# Substitutions in an antibody Fv against a DUF2283 domain-containing protein

Target, a DUF2283 domain-containing protein: MTKMRHLKGKGKYDYDYINDILFFKVKDREYVRSIEFSNMVFDIDLEDFIVGMQIFEASKFLHIPKMYLKDIPKWNCNFTIKNGIVEINLFFQVSMRNKIIEKNPIIQQPTELPNSQIFIAVPA

Starting Fv, with heavy and light chains each numbered sequentially: VH: EVQLVESGGGLVQPGGSLRLSCAASGFTSTKSFMHWVRQAPGKGLEWVASIFLKRGYTYYADSVKGRFTISADTSKNTAYLQMNSLRAEDTAVYYCARINNDYYDFWDQRFDYWGQGTLVTVSS VL: DIQMTQSPSSLSASVGDRVTITCRASQSIDIYLAWYQQKPGKAPKLLIYSASTLQSGVPSRFSGSRSGTDFTLTISSLQPEDFATYYCQQSDSYPFTFGQGTKVEIK

Folding the sequences together gives this model.
Amino acid sequence: MTKMRHLKGKGKYDYDYINDILFFKVKDREYVRSIEFSNMVFDIDLEDFIVGMQIFEASKFLHIPKMYLKDIPKWNCNFTIKNGIVEINLFFQVSMRNKIIEKNPIIQQPTELPNSQIFIAVPA
Amino acid sequence: EVQLVESGGGLVQPGGSLRLSCAASGFTSTKSFMHWVRQAPGKGLEWVASIFLKRGYTYYADSVKGRFTISADTSKNTAYLQMNSLRAEDTAVYYCARINNDYYDFWDQRFDYWGQGTLVTVSS
Amino acid sequence: DIQMTQSPSSLSASVGDRVTITCRASQSIDIYLAWYQQKPGKAPKLLIYSASTLQSGVPSRFSGSRSGTDFTLTISSLQPEDFATYYCQQSDSYPFTFGQGTKVEIK
């Protein structure tokens, strides 16, 4: 019987303002390959965990002006891989004109990755 | 066989221009960066500029921003460094450098392969 | 900008000596630290990347380690071909920056 594999880690995000690329990653882990999906790229380590991702054209994809992506005070990513499907749950908050805006896209994609759950967050 | 070869170095007066070329062979991916790194005679290494080959994103050291332009022609496997408004402090051996991989290397950029270098001398 | 401070600037050592070079980053760079060897008149050669991962073809006497923002290159038993200048480099954020170099000389 195969146990669900778990990774929970401190994360980092970065935003390339000029090129509109939003990055999320688990700290202190190497990655060795990439999986492309639409305007996103997933970074995969030697143990087949998702340990990061890149979102190209991020402001357009998220419908958030670029200036608000420069400082994201709260975020997490939850990747659930089960039965050949990866489900990606992104959560983050931005402050826009004294309003907190939450974005929570959920994406599903076929995958060859083994069953796992990866939770990446900035510690509160 | 993986190889990088620089050309276009030479003697130029202050305020002049030169165009360096970096011909690459044996590389199979555009998912990585091409970099220019320079070394003044008897001094250490200084990163100058980078280009992400697949999408053309460019990055520059502050010391060259506005004067140097990095570009690439992926159909010719060649990167270029257009150097304008040259100053005496730009005198250096210029190396092109790159990793040979097939995944996105935004997080862990390192210089596996280096050319032999081309000398640029800026002197009246 | 992230400053990389190497120490020592130079050292003298004999063949067979254990050599340790340190590099300190002015802020967190995660694991994104590489070590290079450069001999006179030659391009640098990558030795270690991701702080501790040995590049293919590099002798196992070279190793790297990390403690917070302090990084160490170790040569366990110095060989004649190891007399060179060594540089660290961070790639966590632009601009990428190098340490000033450590020259390893014959004693």

All structures and binding outcomes here are computed predictions, with no affinity measurements behind them.

## Heavy Arg55→Gln and light Ser50→Asn

With heavy Arg55→Gln and light Ser50→Asn, the predicted association with the target deteriorated. In CDR-H2, Arg55 had rested against target Phe56, whereas the shorter glutamine found no lasting partner. In CDR-L2, Asn50 kept serine's packing on target Glu30 and added a hydrogen bond. That gain may have been too small to offset the lost packing, although neither substitution was tested alone. The starting design remained the parent sequence.

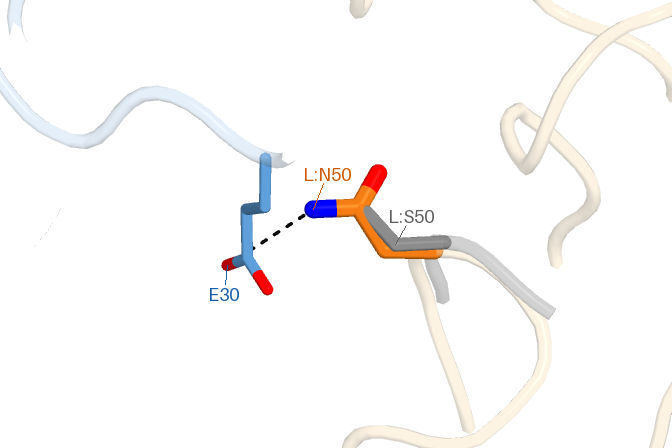
Light Ser50→Asn beside target Glu30, with the old side chain in gray, the new one in orange and target residues in blue. Dashes in these pictures mark polar contacts in a single prediction; the discussion ignores those that don't recur across predictions.

## Heavy Arg55→Thr and Tyr104→Pro

Modelled binding with heavy Arg55→Thr and Tyr104→Pro worsened sharply. Tyr104, in CDR-H3, had made backbone hydrogen bonds with target Tyr31 and Ser34, hydrogen-bonded to Glu36, and packed on Glu36, Val41 and Phe56. Proline, which has no aromatic ring or backbone NH, only grazed the target, and Thr55 scarcely reached target Phe56. Neighboring heavy Tyr103 also lost packing, suggesting a disturbed loop. The mutant was discarded.

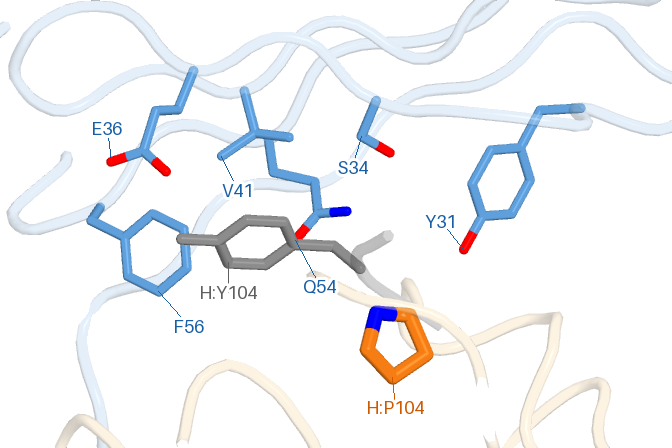
Heavy Tyr104→Pro with target Tyr31, Ser34, Glu36, Val41, Gln54 and Phe56.

## Light Tyr49→Asn and Thr53→Ser

Light Tyr49→Asn with Thr53→Ser was unfavorable for predicted binding. Framework position 49 brushed target Glu30 before and after, and Ser53 in CDR-L2 preserved threonine's hydrogen bond to it. The contacts therefore did not explain the decline. The parent sequence was retained.

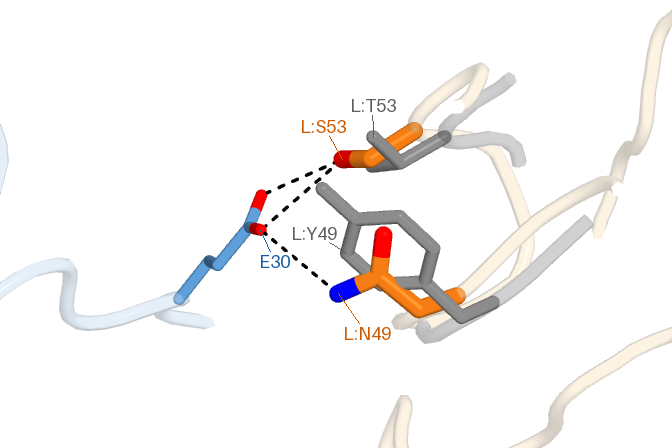
Light Tyr49→Asn and Thr53→Ser near target Glu30.

## Heavy Tyr103→Leu and Asp105→Ser

With heavy Tyr103→Leu and Asp105→Ser, both in CDR-H3, the computed association improved. Leu103 covered target Tyr31 and Val32 but gave up tyrosine's contacts with Arg33 and Ser34. Asp105 had hardly met target Tyr31; serine packed on it, formed a backbone hydrogen bond with it, and also hydrogen-bonded to target Asp43 and Gln54. A neutral hydroxyl plausibly suited the vicinity of Asp43 better than another carboxylate.

Heavy Arg55 also gained a salt bridge to target Glu36, while heavy Tyr104 lost some contacts. Credit belonged to the pair of substitutions, and this mutant became the parent sequence.

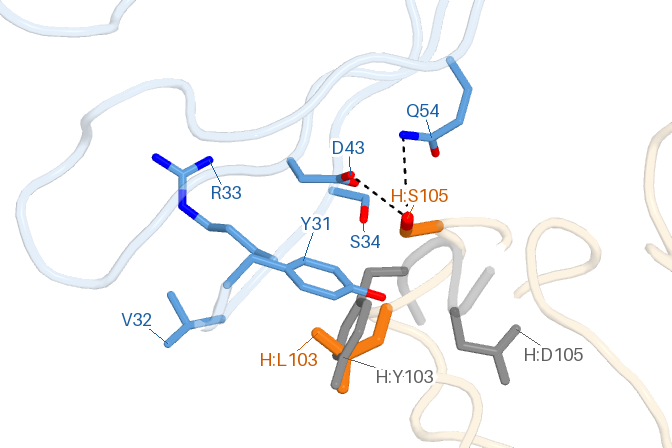
Heavy Tyr103→Leu and Asp105→Ser with target Tyr31, Val32, Arg33, Ser34, Asp43 and Gln54.

## Heavy Arg55→Tyr

Predicted binding with heavy Arg55→Tyr worsened. Arginine had combined its salt bridge to target Glu36 with a hydrogen bond to the Ser38 backbone and packing on Phe56. Tyrosine kept the packing and hydrogen-bonded to Glu36, but lacked the charge and the Ser38 bond. Although heavy Lys31 picked up a salt bridge to target Glu36, a long cationic side chain seemed better suited to position 55. Arg55 stayed.

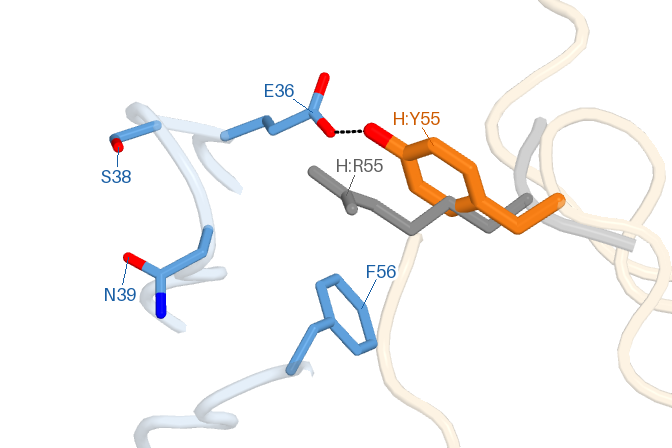
Heavy Arg55→Tyr with target Glu36, Ser38, Asn39 and Phe56.

## Heavy Arg55→Tyr and Trp107→Arg

Heavy Arg55→Tyr with Trp107→Arg was unfavorable for modelled binding. Tyr55 retained only a hydrogen bond to target Glu36. In CDR-H3, Trp107 had spread across target Phe23, Phe24 and Lys25; arginine kept only Phe23 and added a salt bridge to Asp14. Since Tyr55 alone had already fared worse, the effect of Arg107 was uncertain, but it did not rescue the mutant. Neither substitution was kept.

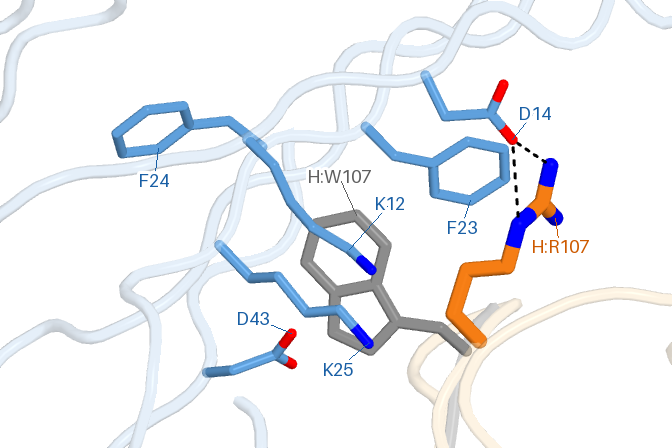
Heavy Trp107→Arg with target Lys12, Asp14, Phe23, Phe24, Lys25 and Asp43.

## Heavy Thr58→Asn and Leu103→Thr

With heavy Thr58→Asn and Leu103→Thr, the predicted association weakened. Position 58, in CDR-H2, only skimmed target Asn19 with either residue. Thr103 still packed on target Tyr31 but lost Val32, perhaps because it was shorter and more polar than leucine. Heavy Tyr59 and Tyr104 also lost hydrogen bonds. The cause was not isolated, and the parent sequence stood.

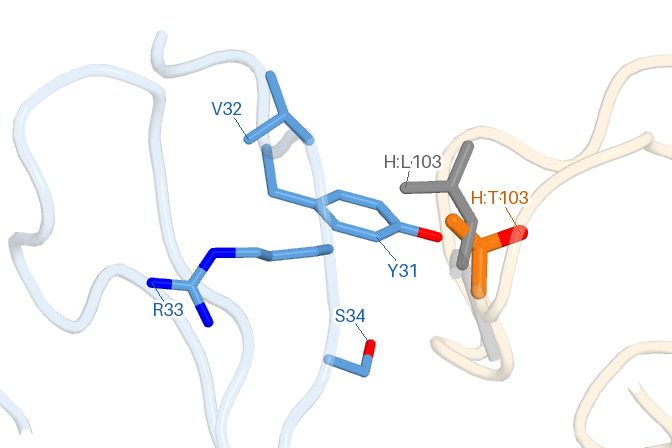
Heavy Leu103→Thr with target Tyr31, Val32, Arg33 and Ser34.

## Heavy Asp108→Val and light Tyr32→His

Computed binding with heavy Asp108→Val and light Tyr32→His held about steady. Val108, in CDR-H3, leaned on target Tyr31 as aspartate had. In CDR-L1, His32 kept the packing on target Lys25 and exchanged a hydrogen bond to the Arg29 backbone for one to Lys25. Both replacements seemed to fill roughly the old roles, and neither was carried forward.

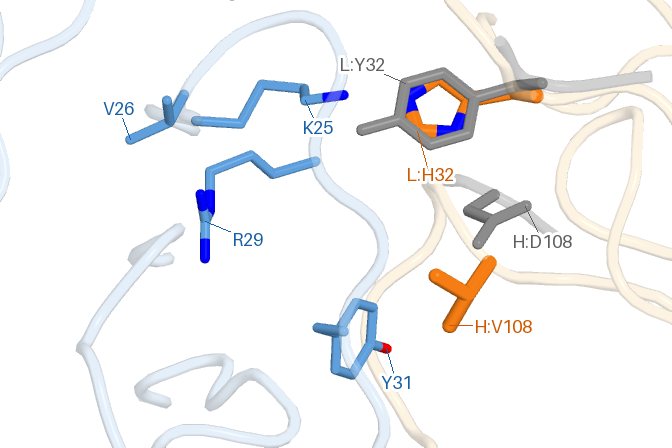
Light Tyr32→His and heavy Asp108→Val with target Lys25, Val26, Arg29 and Tyr31.

## Heavy Phe52→Tyr

Heavy Phe52→Tyr was roughly neutral for predicted binding. This CDR-H2 ring stayed against target Phe56, and the added hydroxyl hydrogen-bonded to target Glu36. Meanwhile, hydrogen bonds from heavy Tyr59 to target Asn19 and from heavy Ser105 to target Gln54 disappeared, possibly cancelling the gain. Phe52 was retained.

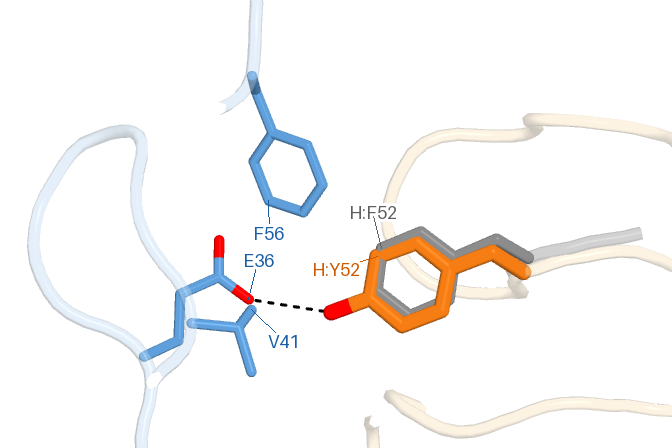
Heavy Phe52→Tyr with target Glu36, Val41 and Phe56.

## Heavy Asp108→Lys

With heavy Asp108→Lys, the modelled association deteriorated. Lysine kept the packing on target Tyr31 and extended to Glu30, but formed no salt bridge there. Heavy Tyr59 lost contacts with target Asp16 and Asn19, and heavy Tyr104 lost a hydrogen bond to the target Ser34 backbone. The long, charged side chain may have been awkward to accommodate, though the contacts gave no clear cause. The parent sequence was unchanged.

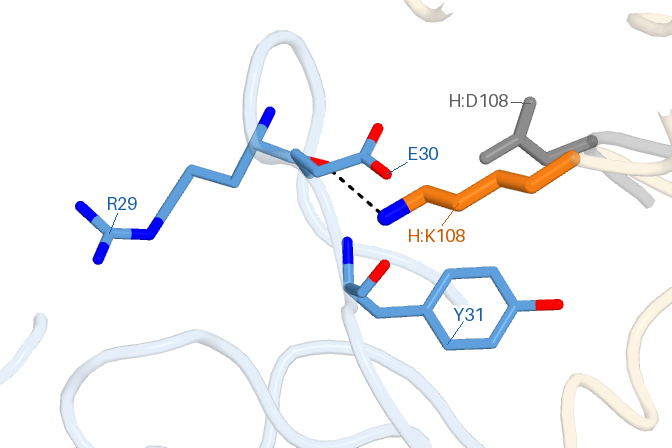
Heavy Asp108→Lys with target Arg29, Glu30 and Tyr31.

## Heavy Tyr59→Gln and light Asp92→Ala

Predicted binding with heavy Tyr59→Gln and light Asp92→Ala worsened greatly. In CDR-H2, Tyr59 had hydrogen-bonded to target Asp16 and Asn19 and packed on Asp16, which glutamine barely reached. In CDR-L3, Asp92 had formed salt bridges with target Lys12 and Lys25, an impossibility for alanine. Two separate polar anchors were thus removed together, leaving their shares of the loss unknown. The mutant was set aside.

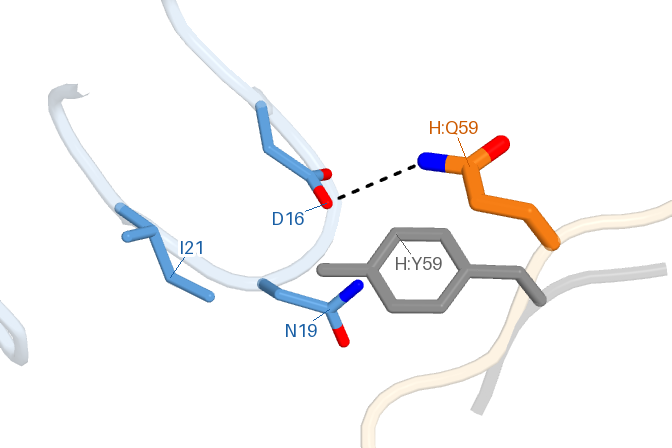
Heavy Tyr59→Gln with target Asp16, Asn19 and Ile21.

## Light Ile31→Thr

Light Ile31→Thr was strongly unfavorable for computed binding. This CDR-L1 isoleucine had lain along the target loop of Asp28, Arg29 and Glu30, while threonine made no persistent contact. Even a charged loop offers nonpolar surface through its backbone and side-chain carbons, and isoleucine's greater hydrophobic bulk probably covered that surface better. Ile31 stayed.

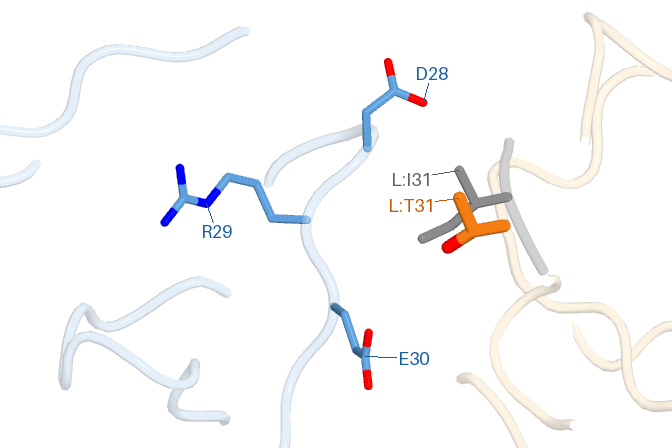
Light Ile31→Thr with target Asp28, Arg29 and Glu30.

## Heavy Asp108→Gly

With heavy Asp108→Gly, the predicted association improved. Glycine gave up the packing on target Tyr31, so the benefit appeared indirect. Heavy Tyr104 gained a backbone hydrogen bond with target Gln54, heavy Phe106 reached target Asp14, and heavy Trp107 reached target Tyr13, although heavy Tyr59 and Tyr104 also lost contacts.

Removing the negative charge seemed an insufficient explanation, since lysine had fared worse and the valine-containing mutant no better. Glycine's small size or backbone freedom may instead have let CDR-H3 settle against the target. This mutant became the parent sequence.

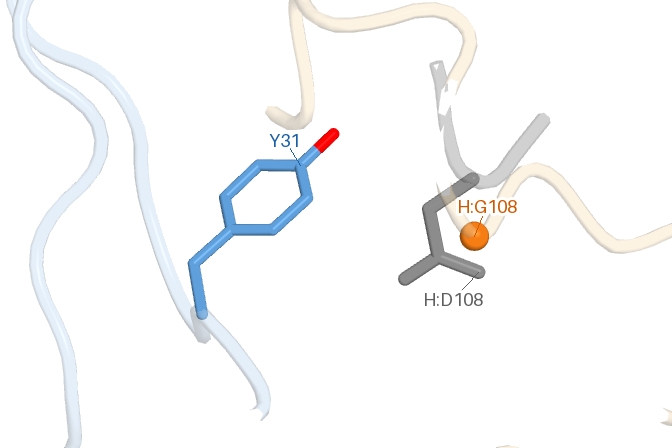
Heavy Asp108→Gly beside target Tyr31.

## Heavy Trp107→Asp and light Ile31→Val

Modelled binding with heavy Trp107→Asp and light Ile31→Val worsened drastically. No reliable bound arrangement emerged, so the new contacts were unknown. In the parent sequence, Trp107 had covered target Lys12 to Asp14 and Phe23 to Lys25, and Ile31 had covered target Asp28 to Glu30. Aspartate would replace a broad ring with a small charge, and valine would trim an already sensitive position. Either could have contributed, and both were rejected.

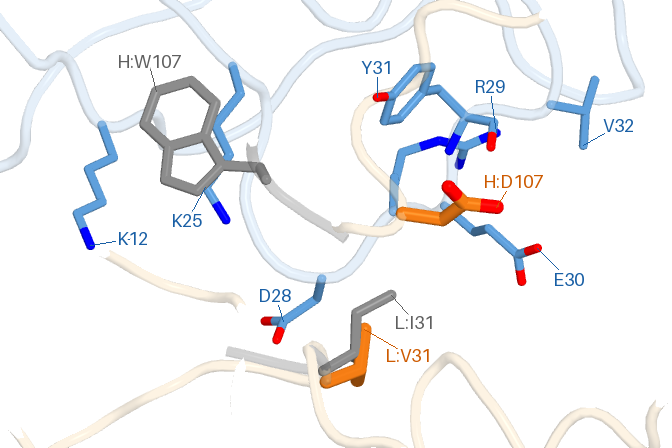
Heavy Trp107→Asp and light Ile31→Val laid onto the parent sequence's pose, with target Lys12, Lys25 and Asp28 through Val32.

## Heavy Tyr57→Ile

Heavy Tyr57→Ile was about neutral for predicted binding. In CDR-H2, isoleucine packed on target Asn19, Ile21 and Phe56 just as tyrosine had, suggesting that this patch needed hydrophobic coverage more than an aromatic ring. Tyr57 was retained.

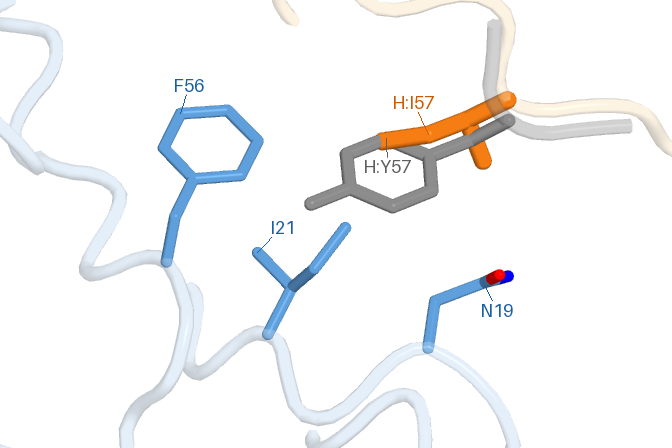
Heavy Tyr57→Ile with target Asn19, Ile21 and Phe56.

## The final design and what the target favored

The best design carried heavy Tyr103→Leu, Asp105→Ser and Asp108→Gly. It was predicted to bind far better than the start, with a confidently modelled interface.

Final sequence: VH: EVQLVESGGGLVQPGGSLRLSCAASGFTSTKSFMHWVRQAPGKGLEWVASIFLKRGYTYYADSVKGRFTISADTSKNTAYLQMNSLRAEDTAVYYCARINNDLYSFWGQRFDYWGQGTLVTVSS VL: DIQMTQSPSSLSASVGDRVTITCRASQSIDIYLAWYQQKPGKAPKLLIYSASTLQSGVPSRFSGSRSGTDFTLTISSLQPEDFATYYCQQSDSYPFTFGQGTKVEIK

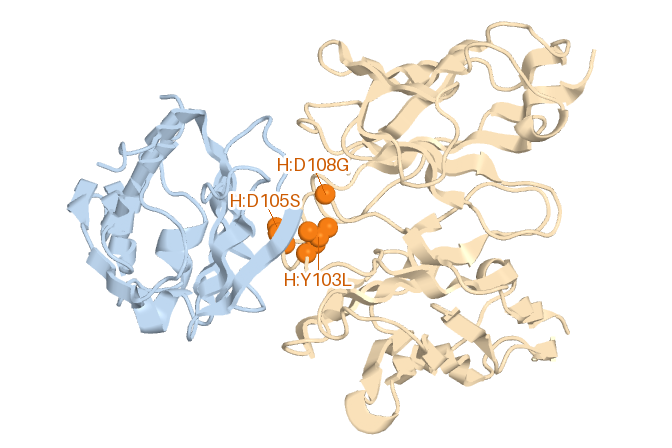
The whole final complex, with the target in pale blue, the binder in pale orange and side chains that differ from the start as orange spheres.

In CDR-H3, the predictions favored broad aromatics at heavy 104 and 107, packing on target Val41 and on the strands bearing Tyr13 and Phe23, respectively. They also favored the pairing of heavy Leu103 and Ser105 against target Tyr31, with glycine at heavy 108.

In CDR-H2, they favored cationic Arg55 facing target Glu36 and a hydrophobic residue at heavy 57 over target Ile21 and Phe56. On the light chain, isoleucine at 31 was preferred against the target Asp28–Glu30 loop. Heavy Tyr59 and light Asp92, partnering target Asp16 and Lys12, were best kept, though they were only tested together.

The predictions argued most directly against threonine at light 31, tyrosine at heavy 55 and lysine at heavy 108. Proline at heavy 104 and aspartate at heavy 107 were also suspect, on evidence from double mutants. Overall, they favored preserving packing and charge pairs while giving CDR-H3 room to fit, since an added hydrogen bond did not by itself ensure a gain.